Researcher: The starting design is a 69-residue minibinder against Mesoplasma DNA-formamidopyrimidine glycosylase, a DNA repair enzyme.

Target: MPELPEVTTVAKILNREIKNLTITDSMIFYTKLLKNVDITTFKAAVKNQKIVEVTNYAKYIAIKLEDWVLISHLRMEGKWMIEEANSYSYDQKHLEAQLALSNGKFARYYDTRKFGTLELYSVDTYKNSPSLVKLGPIPGQLGATSEYLYSKTKRSRKAIKTLLLDQTVVAGLGNIYVNEVLFATKMSPEEPANNLTLQDCKNLMKASKEILSKAIELGGTTIHTFKSSVEVEGNYQEHLKVHLRAGHPCFNCGFKIAKNFVNGRGTYYCPKCQILKK

Starting binder: MSSSSDPISPDDFEILKRLIEIKVRRYARRRGSSGSDPSADAAIAALLRLAVETNNPEAVVEALERYLE

How does it sit?

Modeller: All structures and binding changes here are computed, with no measurement to confirm them. The binder's first helix runs from the target's N36–D38 loop across helical T41, A44 and A45 and strand residue W68. Binder I15, L19 and I22 supply hydrophobic packing, while R18 and R26 form salt bridges with target D124 and D67. From the third helix, P57, E58 and V61 meet target D38, T40 and A44.

Researcher: Binder I15 packs against target N36, V37, W68 and L120, and L16 against T41. What do I15V and L16R do?

Modeller: Predicted affinity is much lower, and the mutant has no reliable pose. Valine shortens a well-surrounded side chain while arginine brings bulk and charge beside it; either could be responsible.

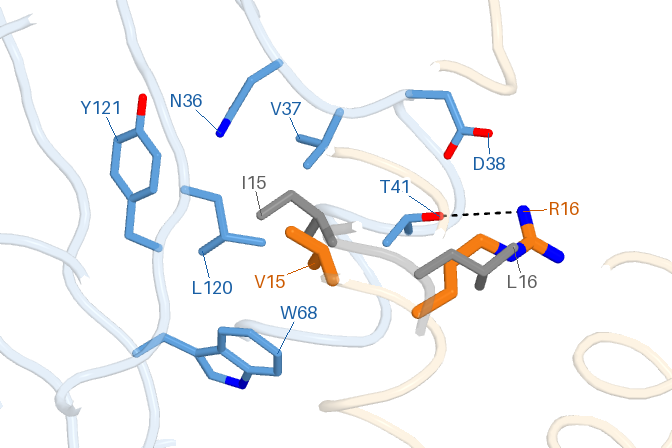
I15V and L16R near target V37, T41 and W68, with old side chains gray, new ones orange and target residues blue. Dashes in these pictures mark polar contacts in a single prediction; the description keeps to bonds found in a majority of the models.

Researcher: Suppose I15V comes with L16M, R18A and L19M? Binder R18 touches target W68 and pairs with D124, while L19 lies against T41, A44, A45 and W68.

Modeller: That mutant is a poorer predicted binder. V15 and M19 keep their predecessors' partners, but M16 only grazes the target, and A18 cannot form the salt bridge. Those losses may outweigh a new hydrogen bond from binder K23 to the target's A44 backbone.

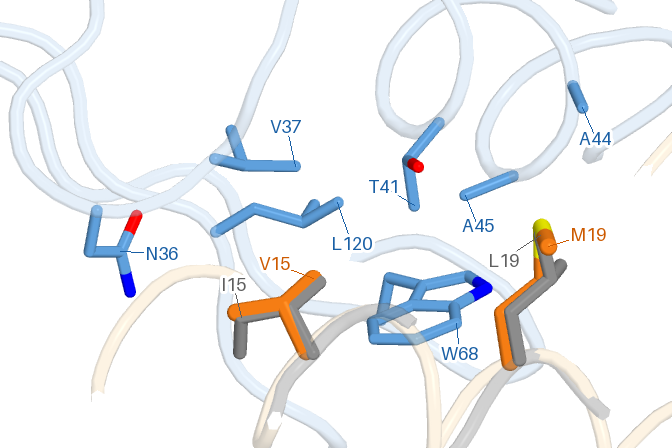
I15V and L19M beside target V37, T41, A44 and W68.

Researcher: What about L16I and R18N, changing the residues that meet target T41, and W68 and D124, respectively?

Modeller: The calculation strongly disfavors them. I16 still touches T41 and N18 still touches W68, but the salt bridge disappears, as do binder D11's contact with N36 and L19's with T41. The lost charge may matter, and isoleucine's branching near the backbone could disturb helix packing.

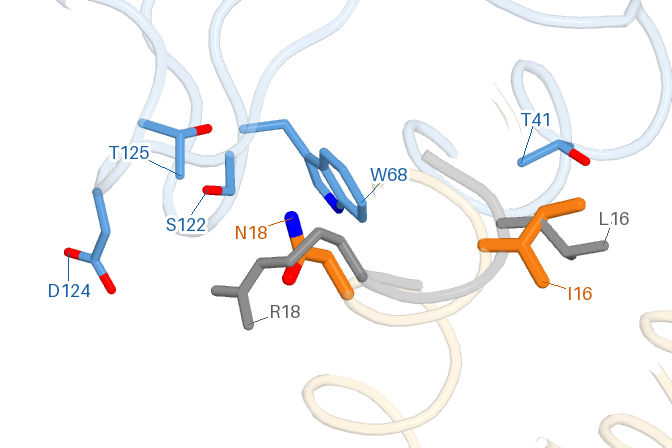
R18N and L16I with target T41, W68 and D124.

Researcher: Binder D11 touches target N36, and E58 touches T40. How do D11N and E58P fare with I15T and L19I at the two hydrophobic positions?

Modeller: They come out far behind in the prediction. N11 hydrogen-bonds to the N36 backbone, and I19 and P58 keep the old partners. However, T15 now meets only T41 and W68, while binder D12 loses V37 and L16 loses T41. This suggests a loosened hold around the target loop, with no single edit clearly responsible.

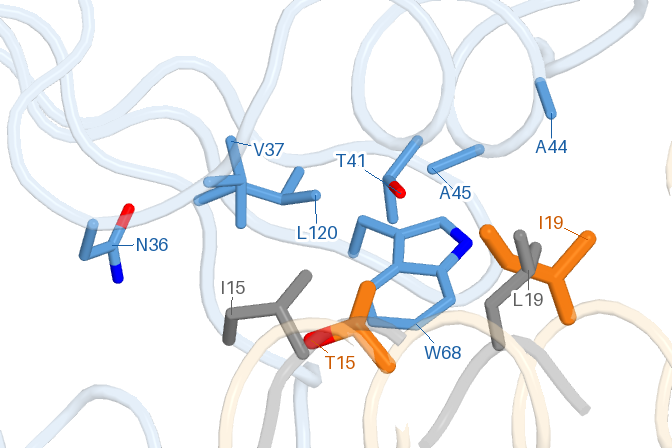
L19I and I15T among target V37, T41, A45 and W68.

Researcher: And I15V with L19E, where both original residues rest against target W68?

Modeller: The pair is predicted to diminish binding sharply, and no dependable pose emerges. Glutamate would put a charge against the target's alanines and tryptophan ring, where giving up its surrounding water is probably costly.

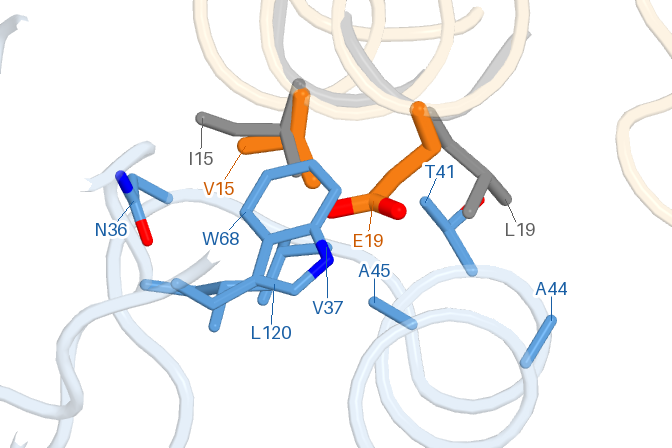
L19E and I15V, overlaid on the earlier design's pose, near target A44, A45 and W68.

Researcher: Binder K23 only brushes target A44 and K47, while V61 sits against T40 and A44. What happens with K23A and V61H?

Modeller: This is a much poorer predicted binder, with no convincing placement. Histidine may be too bulky for valine's space against the target helix, though trimming the lysine could also contribute.

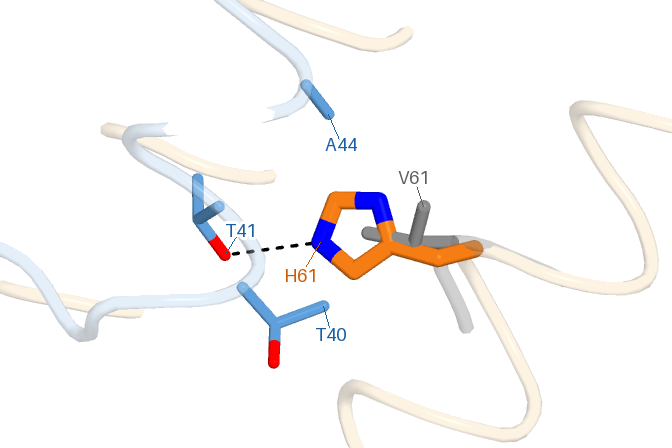
V61H facing target T40, T41 and A44.

Researcher: What if L19E, at the patch around target W68, is paired with P57I, whose proline touches target D38?

Modeller: Predicted affinity again falls steeply, and the pose is unresolved. Sharing L19E with an earlier mutant strengthens the suspicion that charge is unwelcome there, but P57I's effect remains unknown.

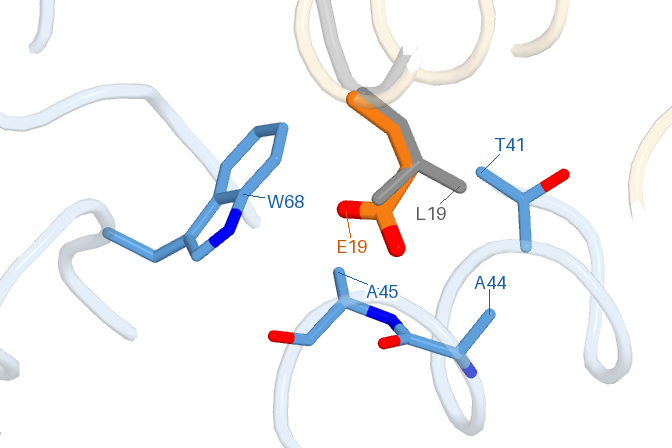
L19E, overlaid on the earlier design's pose, with target T41, A44, A45 and W68.

Researcher: Binder I22 leans on target D67 and W68. How does I22H do alongside P57S, next to target D38?

Modeller: The mutant is heavily disfavored by the calculation. S57 gains a hydrogen bond to D38, but H22 retains only W68, and binder D11 and L19 lose N36 and T41, respectively. A flat, polar ring may fit less well than isoleucine and shift the helix.

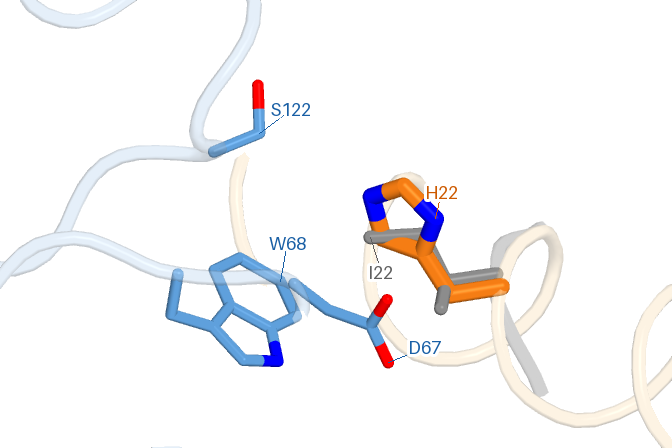
I22H beside target D67, W68 and S122.

Researcher: Consider L19N with K23A, replacing the leucine against target T41, A44, A45 and W68 and the lysine skimming A44 and K47.

Modeller: These are predicted to diminish binding greatly, leaving no trustworthy pose. Asparagine is neutral, so polarity even without charge may suit this patch badly, although K23A clouds that inference.

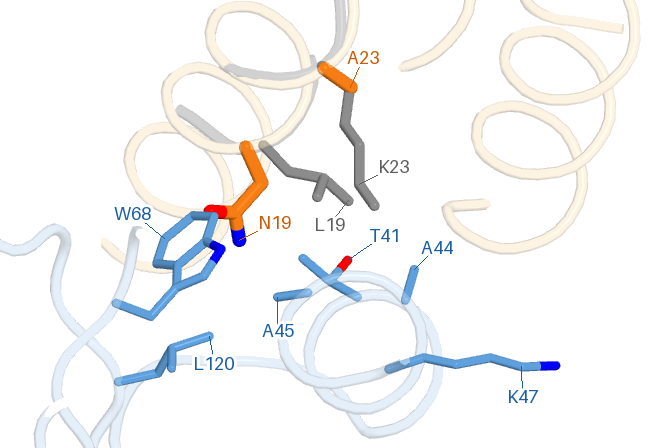
L19N and K23A, overlaid on the earlier design's pose, near target A44, K47 and W68.

Researcher: What about D11A and I15S? Both original residues touch target N36, and I15 also reaches V37, W68 and L120.

Modeller: That mutant comes out ahead in the prediction and becomes the working design. A11 keeps N36, while S15 gives up W68 and L120, retains V37 and hydrogen-bonds to the N36 backbone. Binder K23 bonds to the A44 backbone, P57 gains T40, and D12 no longer sits close to the like charge of target D38. A small hydroxyl and less negative charge may let the helix settle better against the loop, though the edits cannot be credited separately.

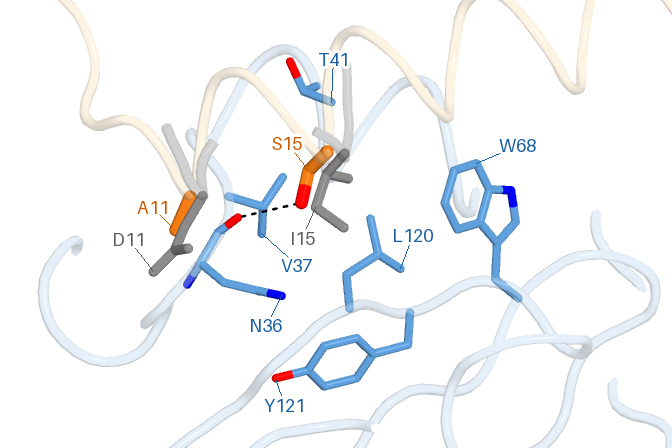
I15S and D11A near target N36, V37 and W68.

Researcher: On that background, what do D12K, L16G, P57V and E58R do? Binder D12 touches target V37 and hydrogen-bonds to its backbone, L16 meets T41, P57 meets D38 and T40, and E58 meets T40.

Modeller: Predicted affinity is far lower, with no credible pose. Glycine removes a packing side chain and tends to destabilize helices, but two simultaneous charge reversals and the proline replacement obscure the cause.

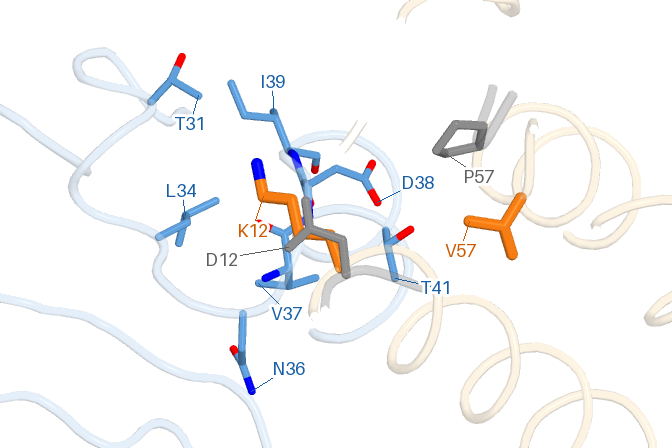
D12K and P57V, overlaid on the earlier design's pose, around target V37, D38 and T41.

Researcher: Binder loop residues I8 and S9 make no lasting target contact. What if I8L and S9T accompany D12Q, at target V37, and P57S, at D38 and T40?

Modeller: The calculation favors this mutant, which becomes the working design. L8 now reaches D38, while T9 stays uninvolved. Q12 loses the backbone hydrogen bond but lies against V37 and D38, and S57 hydrogen-bonds to D38 while keeping T40. Neutral partners plausibly suit that aspartate. Still, P57S also appeared in the disfavored I22H mutant, so its bond guarantees nothing.

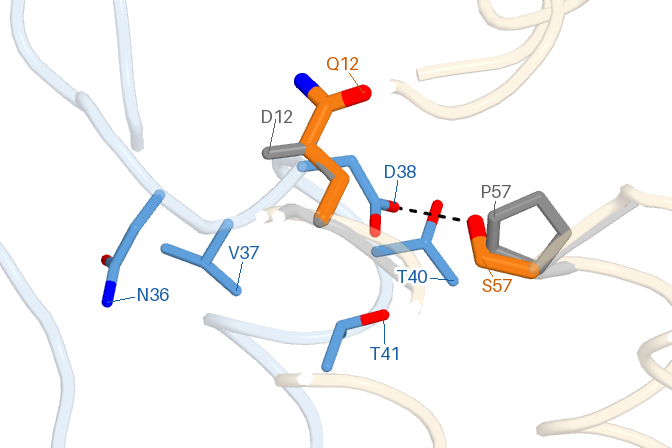
D12Q and P57S around target V37, D38 and T40.

Researcher: Binder S15 now holds target N36 and V37, and L16 touches T41. R18 contacts W68, S122 and D124, and R26 pairs with E66 and D67. How do S15T, L16A, R18E and R26Q fare?

Modeller: They make a poorer predicted binder than the working design. T15 keeps the backbone bond and adds L120, but A16 hardly reaches T41. E18 hydrogen-bonds to target S122 and T125, and Q26 to D67, yet both positions lose their salt bridges, and binder K23 loses its A44 bond. Hydrogen bonds seem an inadequate substitute for positive charge facing these acidic residues.

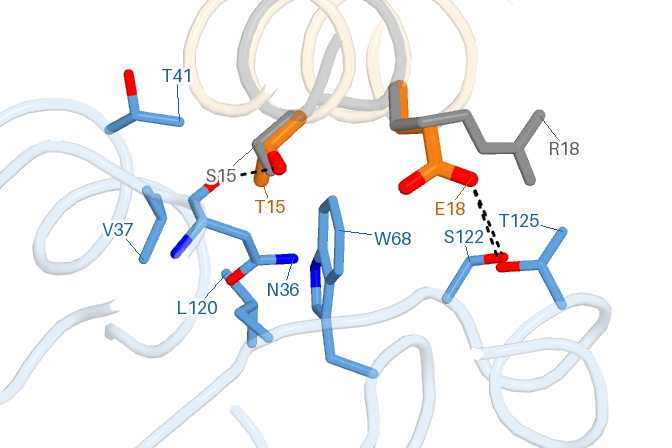
S15T and R18E near target N36, L120, S122 and T125.

Researcher: And R26H, at the salt bridges to target E66 and D67, with E65M, where the binder has no stable contact?

Modeller: This pair falls behind in the prediction. H26 makes only glancing contact with D67, M65 likewise with A44, and binder K23's backbone bond disappears. Shorter and mostly uncharged, histidine probably cannot replace arginine between the two carboxylates.

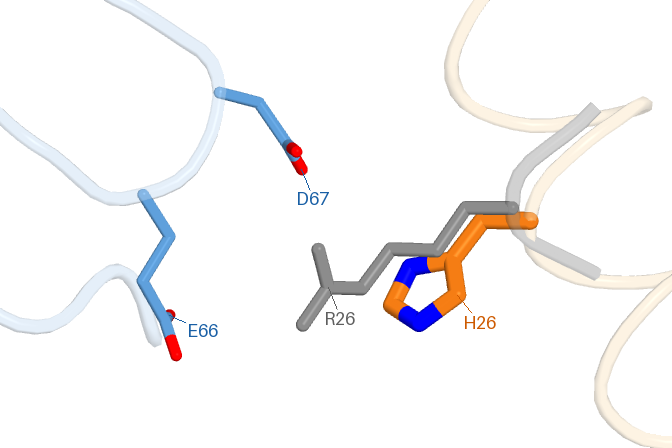
R26H facing target E66 and D67.

Researcher: What about M1Q, A11S, Q12R and E58Q? Binder M1 has no steady partner, A11 touches target N36, Q12 touches V37 and D38, and E58 touches T40.

Modeller: Predicted affinity is lower. Q1 stays free, S11 and R12 keep the same partners, and Q58 hydrogen-bonds to T40. However, R12 forms no salt bridge with D38, and binder L8, K23 and S57 lose their links to D38, A44 and T40, respectively. The larger arginine may disturb its neighbors without gaining a charge pair.

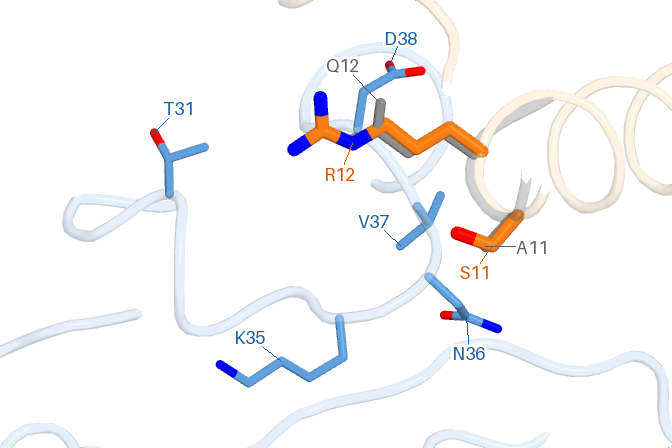
Q12R and A11S beside target N36, V37 and D38.

Researcher: How about L8M, A11P, L19D and S57N? Binder L8 rests on target D38, A11 on N36, and L19 on the patch around W68, while S57 bonds to D38 and touches T40.

Modeller: The calculation disfavors this mutant by a wide margin and finds no reliable pose. Aspartate again puts charge on a largely nonpolar patch, and proline could distort the first helix.

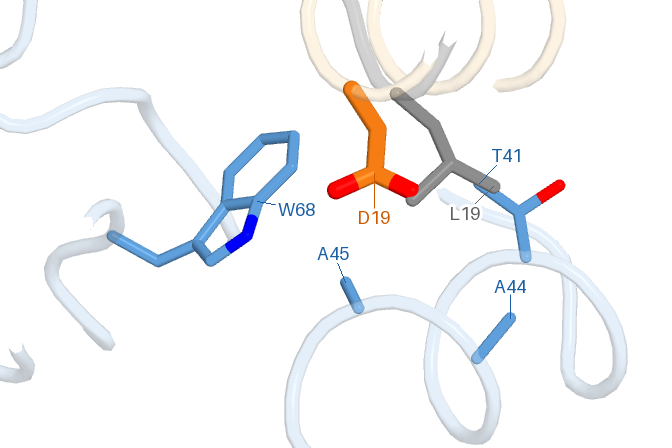
L19D, overlaid on the earlier design's pose, against target T41, A44, A45 and W68.

Researcher: Which design is best overall?

Modeller: The working design carrying I8L, S9T, D11A, D12Q, I15S and P57S. It is a better predicted binder than the start, with a confidently modelled interface.

Final binder: MSSSSDPLTPAQFESLKRLIEIKVRRYARRRGSSGSDPSADAAIAALLRLAVETNNSEAVVEALERYLE

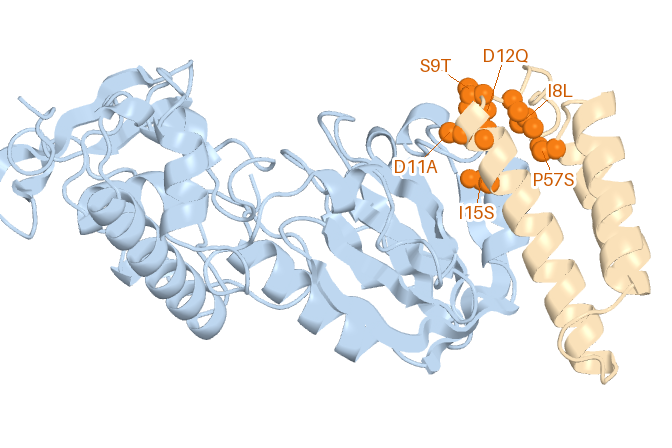
The final complex, with the target pale blue, the binder pale orange and side chains that differ from the start as orange spheres.

Researcher: What does this target want from a binder?

Modeller: The predictions favor a hydrophobic center, with binder L16, L19 and I22 covering target T41, A44, A45 and W68, and compact V61 against T40 and A44. At the target's N36–D38 loop, they favor neutral partners: L8, A11 and Q12 for packing, and serines at 15 and 57 for hydrogen bonds to the N36 backbone and D38. At the acidic edge, they favor arginines at 18 and 26, reaching target D124, E66 and D67, with binder K23 bonding to the A44 backbone.

Since every mutant combines edits, individual preferences remain inferences. The predictions argue against polar or charged residues at binder position 19, histidine at 22 or 61, shrinking L16, and giving up either arginine's salt bridges.